Researcher: The target is a phage head-tail joining protein from Pseudonocardiaceae: MWWVVVEEQRGGGEARTWSVTETKPAGGDREHADEVARRLAFGHRPVHPASVEERKVLRVGEGYLVIATGRTGSGHFRVTLGETVAEPA

The starting nanobody, numbered sequentially along its chain, is: QVQLVESGGGLVQAGDSLTLSCAASGRTSSLTVVGWFRQHPGKEREFVASIFLRGGFIYYADSVKGRFTISRDDVKNMVYLQMNSLKPEDTAVYYCAATRYAAGYNTADEFEYWGQGTQVTVSS

Predicted structure:
């Protein structure tokens, strides 16, 4: 079972923490999961900045680092793929 | 703000082709997805096609796949819908829509900006 995960800073000021903000199931097809991840890299609305004007989308390993720039500042987020680990019974 | 204006609608016969155009103006540089939706009489808007302005993604509703082609001209800020092999079932008001953010590609609620629509009527 593949998942696509978005991690970014959430909260404001000194309360900002690096958090998982999206967890999307992507089924058993890795190629579909790659598509979902790439779509989120170009289209996800980050917490910071609140309004995105430009994105730099970087492939990092099998995922993405996205640097988002808005009118008043910049932020970044990670889009990563994860496969559910099978556990012994 | 973004303004979207559709053109190219009209009355045609079954089997004919039409090309719809969507002209985008205003603050268009932050848009990520442009799409076409249509509304049949008495029904809700339904997804037709969409194109991501970066990343190269193109999506179609199953009912139009193989007959319709979405494309764009970045220099002119234009998006087109080429509709071939038109059927009476394609009769609807066609809307251009766009958004700055998308988690998906085919849900009307995700689209922030809408044109006023253009009527396409396909007679048998």
């Amino acid at each position: 079972m593949w998942w696509v995960v978005v991690e970014e800073q959430r909260g404001g000021g000194e309360a900002r923490t690096w958090s998982v903000t999206e967890t999307k199931p992507a089924g058993g097809d890795r190629e579909h999961a790659d598509e979902v991840a790439r779509r989120l890299a170009f289209g996800h609305r980050p917490v910071h900045p609140a309004s995105v004007e430009e994105r730099k989308v970087l492939r990092v390993g099998e995922g993405y680092l996205v640097i988002a720039t808005g009118r008043t500042g910049s932020g970044h987020f990670r889009v990563t793929l994860g496969e559910t680990v099978a556990e012994p019974a | 703000q973004v303004q979207l204006v559709e053109s190219g609608g009209g009355l045609v016969q079954a089997g004919d082709s039409l090309t719809l155009s969507c002209a985008a103006s205003g603050r268009t540089s932050s848009l990520t997805v442009v799409g076409w939706f249509r509304q049949h009489p008495g029904k809700e808007r339904e997804f037709v096609a969409s194109i991501f302005l970066r990343g190269g993604f193109i999506y179609y509703a199953d009912s139009v796949k193989g007959r319709f082609t979405i494309s764009r001209d970045d220099v002119k800020n234009m998006v087109y819908l080429q509709m071939n092999s038109l059927k009476p079932e394609d009769t609807a008001v066609y809307y251009c829509a766009a958004t700055r953010y998308a988690a998906g590609y085919n849900t009307a609620d995700e689209f922030e900006y809408w044109g006023q629509g253009t009527q396409v009527t396909v007679s048998s």

Modeller: All the structures and binding effects here are computed predictions, with no measurement behind them.

Researcher: What does F52W do in the nanobody's CDR2?

Modeller: It is predicted to improve binding. Phe52 rests against Arg39 on the target's helix, while tryptophan also reaches Phe42 and Gly43 there. The binder's Ala103 gains a backbone hydrogen bond to Arg39 too. The larger ring probably covers the helix more fully. This mutant becomes the baseline.

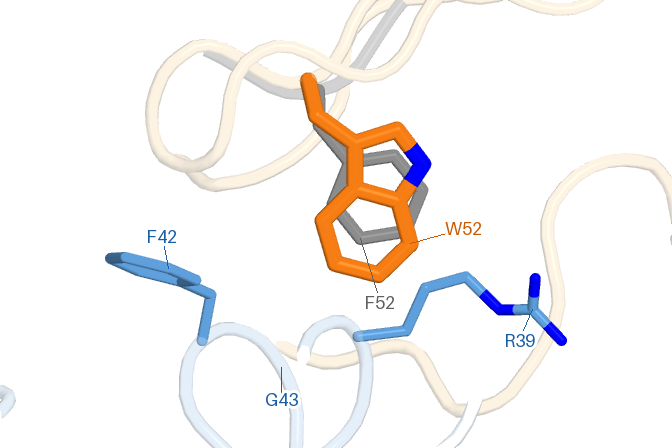
F52W, with the old side chain in gray, the new one in orange, and target Arg39, Phe42 and Gly43 in blue. Here and below, any dashes link polar atoms that lie close in one sampled model; the text follows the consensus of the predictions, so the two can differ.

Researcher: And Y101G, in CDR3?

Modeller: Predicted binding is much weaker. Tyr101 lies against the target's loop residues Arg45 and Val52 and hydrogen-bonds to the Val52 backbone. Glycine has no side chain to do either job, and the nanobody can no longer be placed reliably.

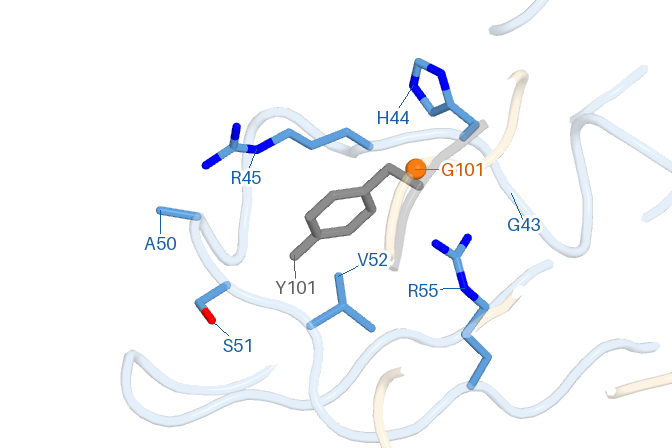
Y101G, overlaid on the earlier pose, near target Arg45 and Val52.

Researcher: What about S30L in CDR1 together with A103E in CDR3?

Modeller: This mutant is predicted to bind more tightly. Ser30 only grazes the target's Val52 and Glu53, whereas leucine settles against Glu53. Glu103 keeps alanine's backbone hydrogen bond to target Arg39, and adds a salt bridge with Lys24, packing against Lys24 and Leu40, and a hydrogen bond to His44. It does come near the like-charged Glu22. Either substitution could account for the gain, and both join the baseline.

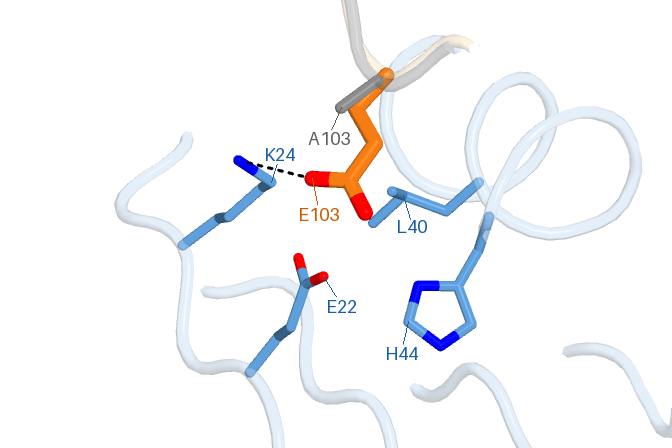
A103E beside target Glu22, Lys24, Leu40 and His44.

Researcher: How does Y101H compare with that baseline?

Modeller: It is computed to be highly unfavorable. Histidine still contacts the target's Arg45 and Val52, but its hydrogen bond goes to Arg55 instead of the Val52 backbone. The shorter side chain apparently cannot reproduce tyrosine's fit, even with an aromatic ring.

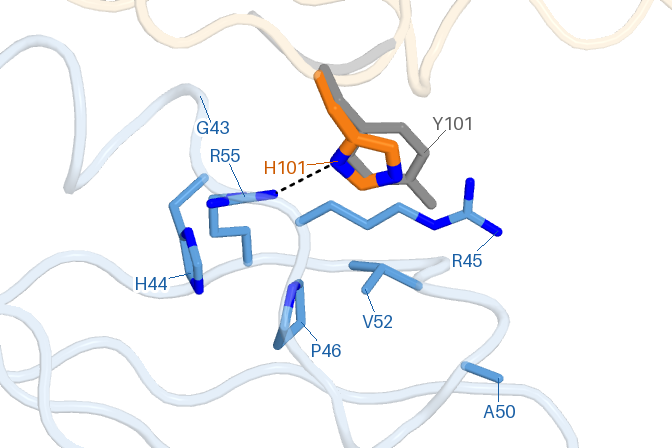
Y101H among target Arg45, Val52 and Arg55.

Researcher: Suppose Y59G, in CDR2, is combined with Y101G.

Modeller: Predicted binding is greatly reduced, and no dependable pose emerges. Besides losing the Tyr101 contacts, the binder gives up Tyr59, which leans on and hydrogen-bonds to the target's Glu35 and Arg39. Y101G is already very damaging alone, so this says little about the cost of Y59G.

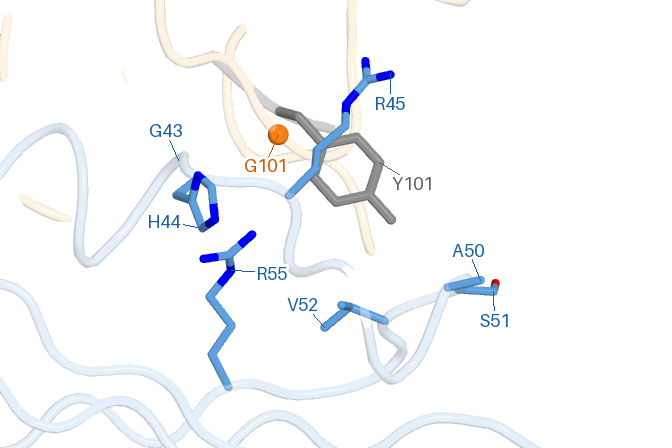
The Y101G substitution of this double mutant, near target Arg45 and Val52.

Researcher: What happens with Y101E?

Modeller: It is predicted to impair binding severely. Glutamate stays against the target's Arg45 and forms a salt bridge with it, but loses both the packing and the backbone hydrogen bond at Val52. A complementary charge seems a poor exchange for tyrosine's ring and hydroxyl.

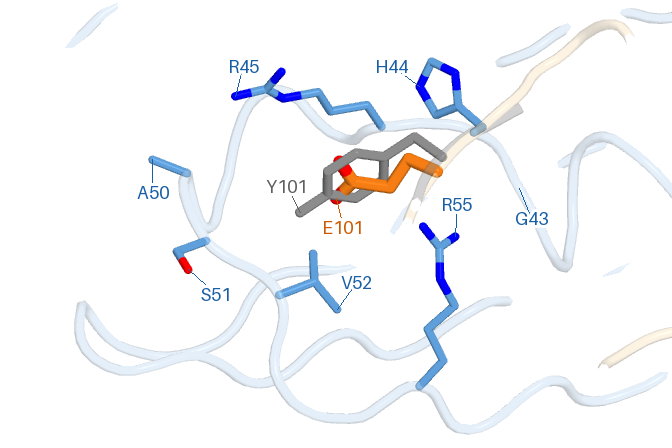
Y101E beside target Arg45 and Val52.

Researcher: And G55R with Y59E, both in CDR2?

Modeller: The pair is predicted to bind far more weakly, with the nanobody's placement left uncertain. In the baseline, Gly55 makes a backbone hydrogen bond to the target's Arg38. An arginine there could crowd or repel Arg38, while Glu59 would replace a hydrogen-bonding ring with a negative charge near target Glu35. Their effects cannot be separated.

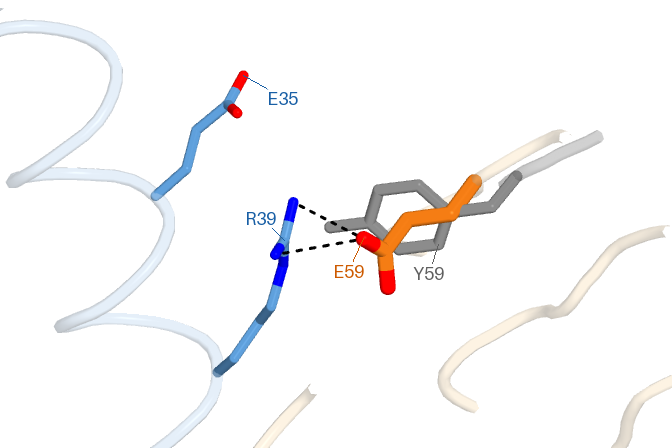
Y59E near target Glu35 and Arg39.

Researcher: How does Y101R fare?

Modeller: Predicted binding is much weaker, and the complex has no trustworthy arrangement. Arginine would bring positive charge close to the target's Arg45 and Arg55. Repulsion may contribute, but since glycine, histidine and glutamate also do badly, losing tyrosine's particular fit is the likelier common cause.

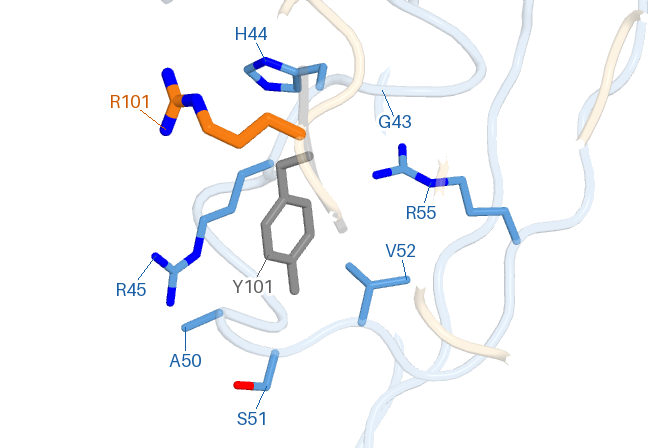
Y101R, overlaid on the earlier pose, near target Arg45, Val52 and Arg55.

Researcher: What does F57I do in CDR2?

Modeller: The substitution is computed to be unfavorable. Phe57 spans Glu35, Arg38 and Arg39 on the target's helix, whereas isoleucine reaches only Arg38. A flat ring probably lies across these long side chains better than a short, branched group does.

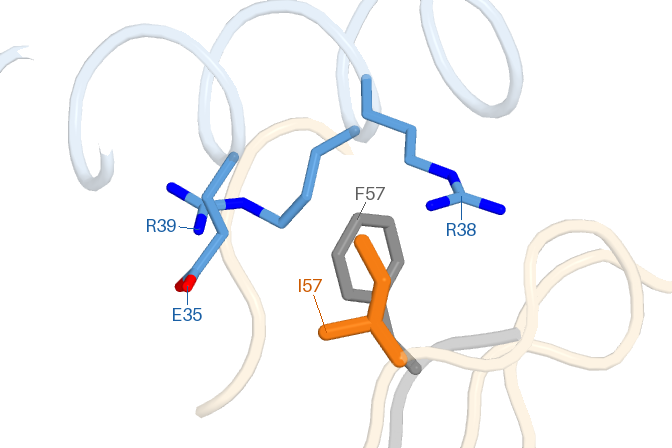
F57I beside target Glu35, Arg38 and Arg39.

Researcher: And R54P, in the same loop?

Modeller: Predicted binding is reduced. Proline keeps Arg54's contact with the target's Phe42 but drops its hydrogen bond to the backbone of target Arg55. Nearby, the binder's Gly55 loses its bond to Arg38, and Phe57 loses touch with Glu35. That suggests the rigid proline also shifts the loop.

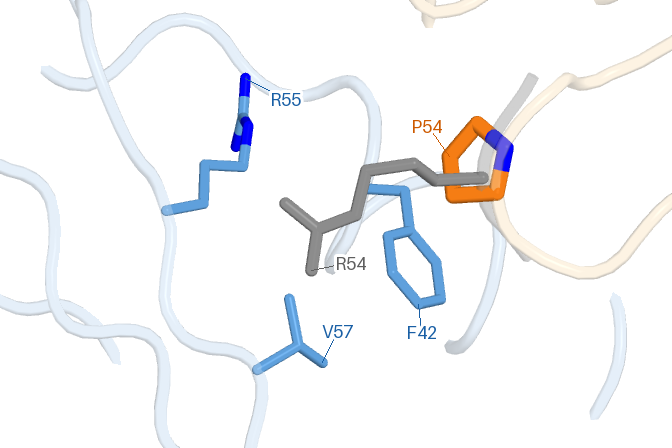
R54P near target Phe42, Arg55 and Val57.

Researcher: What about G104S, in CDR3?

Modeller: Predicted binding is essentially unchanged. Glycine and serine both just brush the target's Arg39, so the added hydroxyl appears to have little to engage. The baseline keeps Gly104.

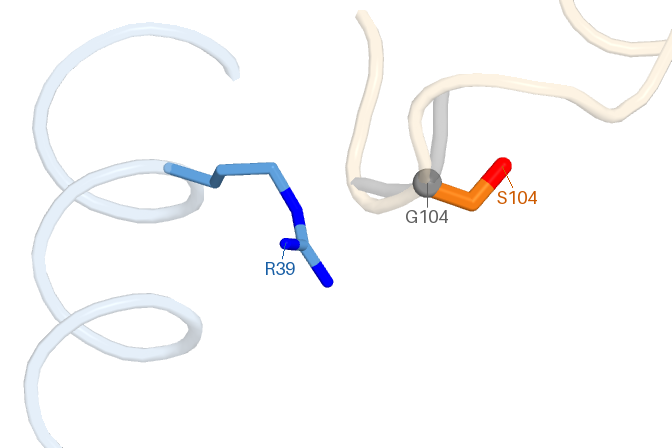
G104S near target Arg39.

Researcher: What if W52F restores the original residue?

Modeller: That mutant is predicted to bind much more weakly. Trp52 touches the target's Arg39 and Phe42 in this baseline, and phenylalanine retains only Arg39. The binder's Glu103 also loses its salt bridge with Lys24 and its backbone bond to Arg39. Tryptophan may therefore help seat CDR3 as well as cover the helix.

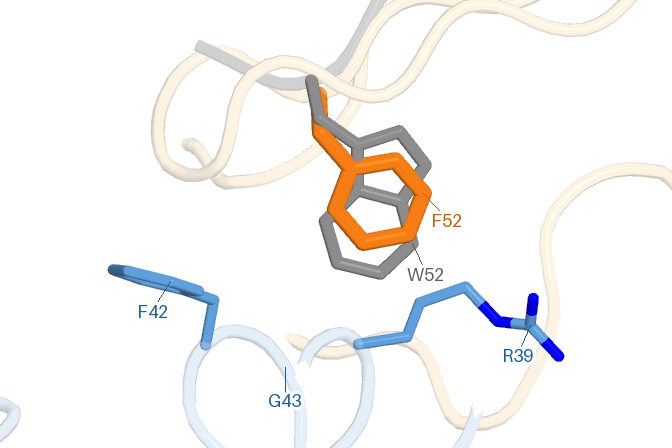
W52F beside target Arg39, Phe42 and Gly43.

Researcher: How about E103P?

Modeller: It is computed to be very unfavorable, and leaves the binding pose unresolved. Proline removes the side chain that reaches the target's Lys24, Leu40 and His44. It also constrains the loop and lacks an amide hydrogen, which could disrupt the backbone bond to Arg39 that both alanine and glutamate allow. The loss need not come from charge alone.

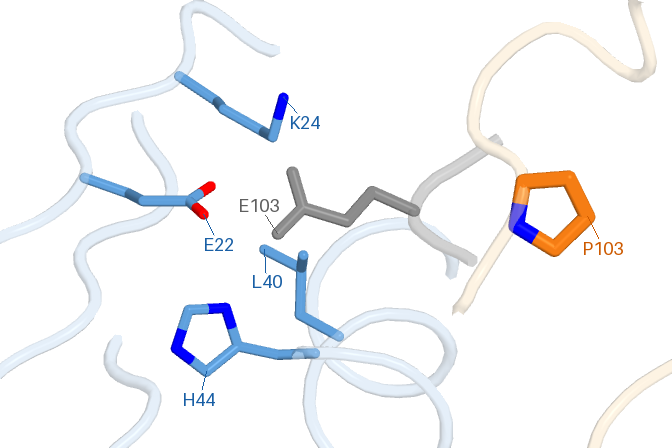
E103P, overlaid on the earlier pose, near target Glu22, Lys24, Leu40 and His44.

Researcher: And R54N?

Modeller: Asparagine is predicted to impair binding. Like proline, it keeps contact with the target's Phe42 but misses the backbone of target Arg55, suggesting that arginine's reach matters. The binder's Thr32 gains packing and a hydrogen bond with Phe42, while Trp52 loses its contact with that residue.

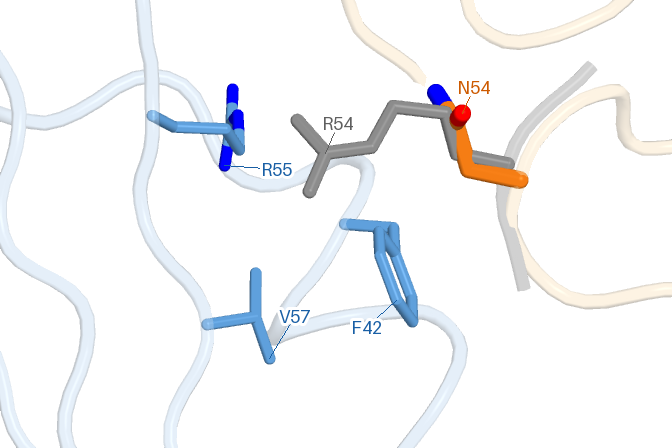
R54N near target Phe42, Arg55 and Val57.

Researcher: What does G55A do?

Modeller: Predicted binding is stronger. Alanine preserves the backbone hydrogen bond to the target's Arg38 and adds contact with Phe42, plausibly by filling a small gap with its methyl group. The binder's Thr32 gains a hydrogen bond to the Phe42 backbone, although Tyr105 comes away from Arg39. Ala55 enters the baseline.

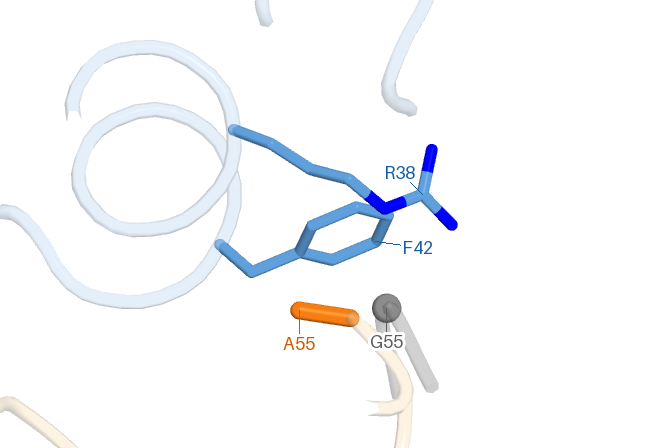
G55A beside target Arg38 and Phe42.

Researcher: And A55Y from there?

Modeller: Predicted binding is sharply reduced. Tyrosine still meets the target's Phe42, but the backbone bond to Arg38 disappears, as does the bond from the binder's Arg54 to the backbone of target Arg55. The ring is probably too bulky for this space and displaces the loop.

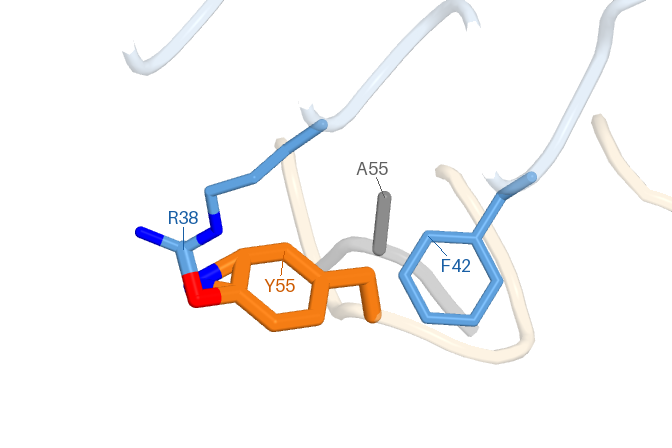
A55Y beside target Arg38 and Phe42.

Researcher: Which design comes out best overall?

Modeller: The one carrying S30L, F52W, G55A and A103E, which is predicted to bind much more tightly than the start and has a confidently modelled interface. Its sequence is: QVQLVESGGGLVQAGDSLTLSCAASGRTSLLTVVGWFRQHPGKEREFVASIWLRAGFIYYADSVKGRFTISRDDVKNMVYLQMNSLKPEDTAVYYCAATRYAEGYNTADEFEYWGQGTQVTVSS

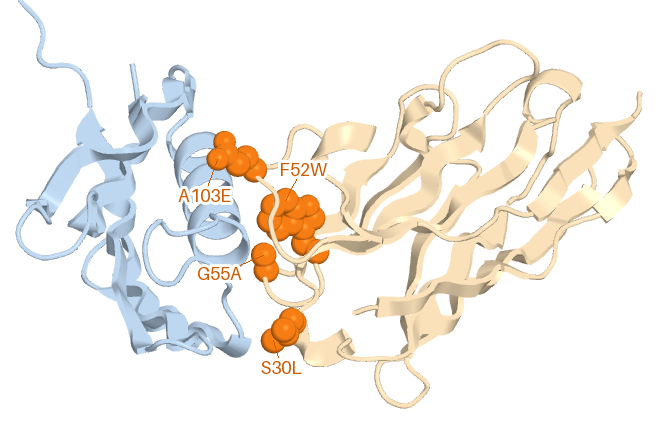
The final complex, with the target in pale blue, the binder in pale orange and the changed side chains as orange spheres.

Researcher: What does this target want from a binder?

Modeller: The predictions favor aromatic side chains along its helix: the binder's Trp52 against Arg39 and Gly43, and Phe57 across Glu35, Arg38 and Arg39. Tyr59 hydrogen-bonds to Glu35 and Arg39, though it is never changed alone. Around the target's Phe42, they favor a long arginine at binder position 54, reaching the backbone of target Arg55, and a small alanine at binder position 55, preserving the bond to Arg38.

In CDR3 they strongly favor Tyr101, which combines packing against the target's Arg45 and Val52 with a hydrogen bond to the Val52 backbone. The binder's Glu103, paired with target Lys24, and Leu30, against target Glu53, are supported as a combination.

The changes to avoid, by these predictions, are smaller side chains at binder positions 52 and 57, bulk at 55, proline at 54 or 103, asparagine at 54, and trading Tyr101 for glycine, histidine or a charged residue, even one that makes a salt bridge.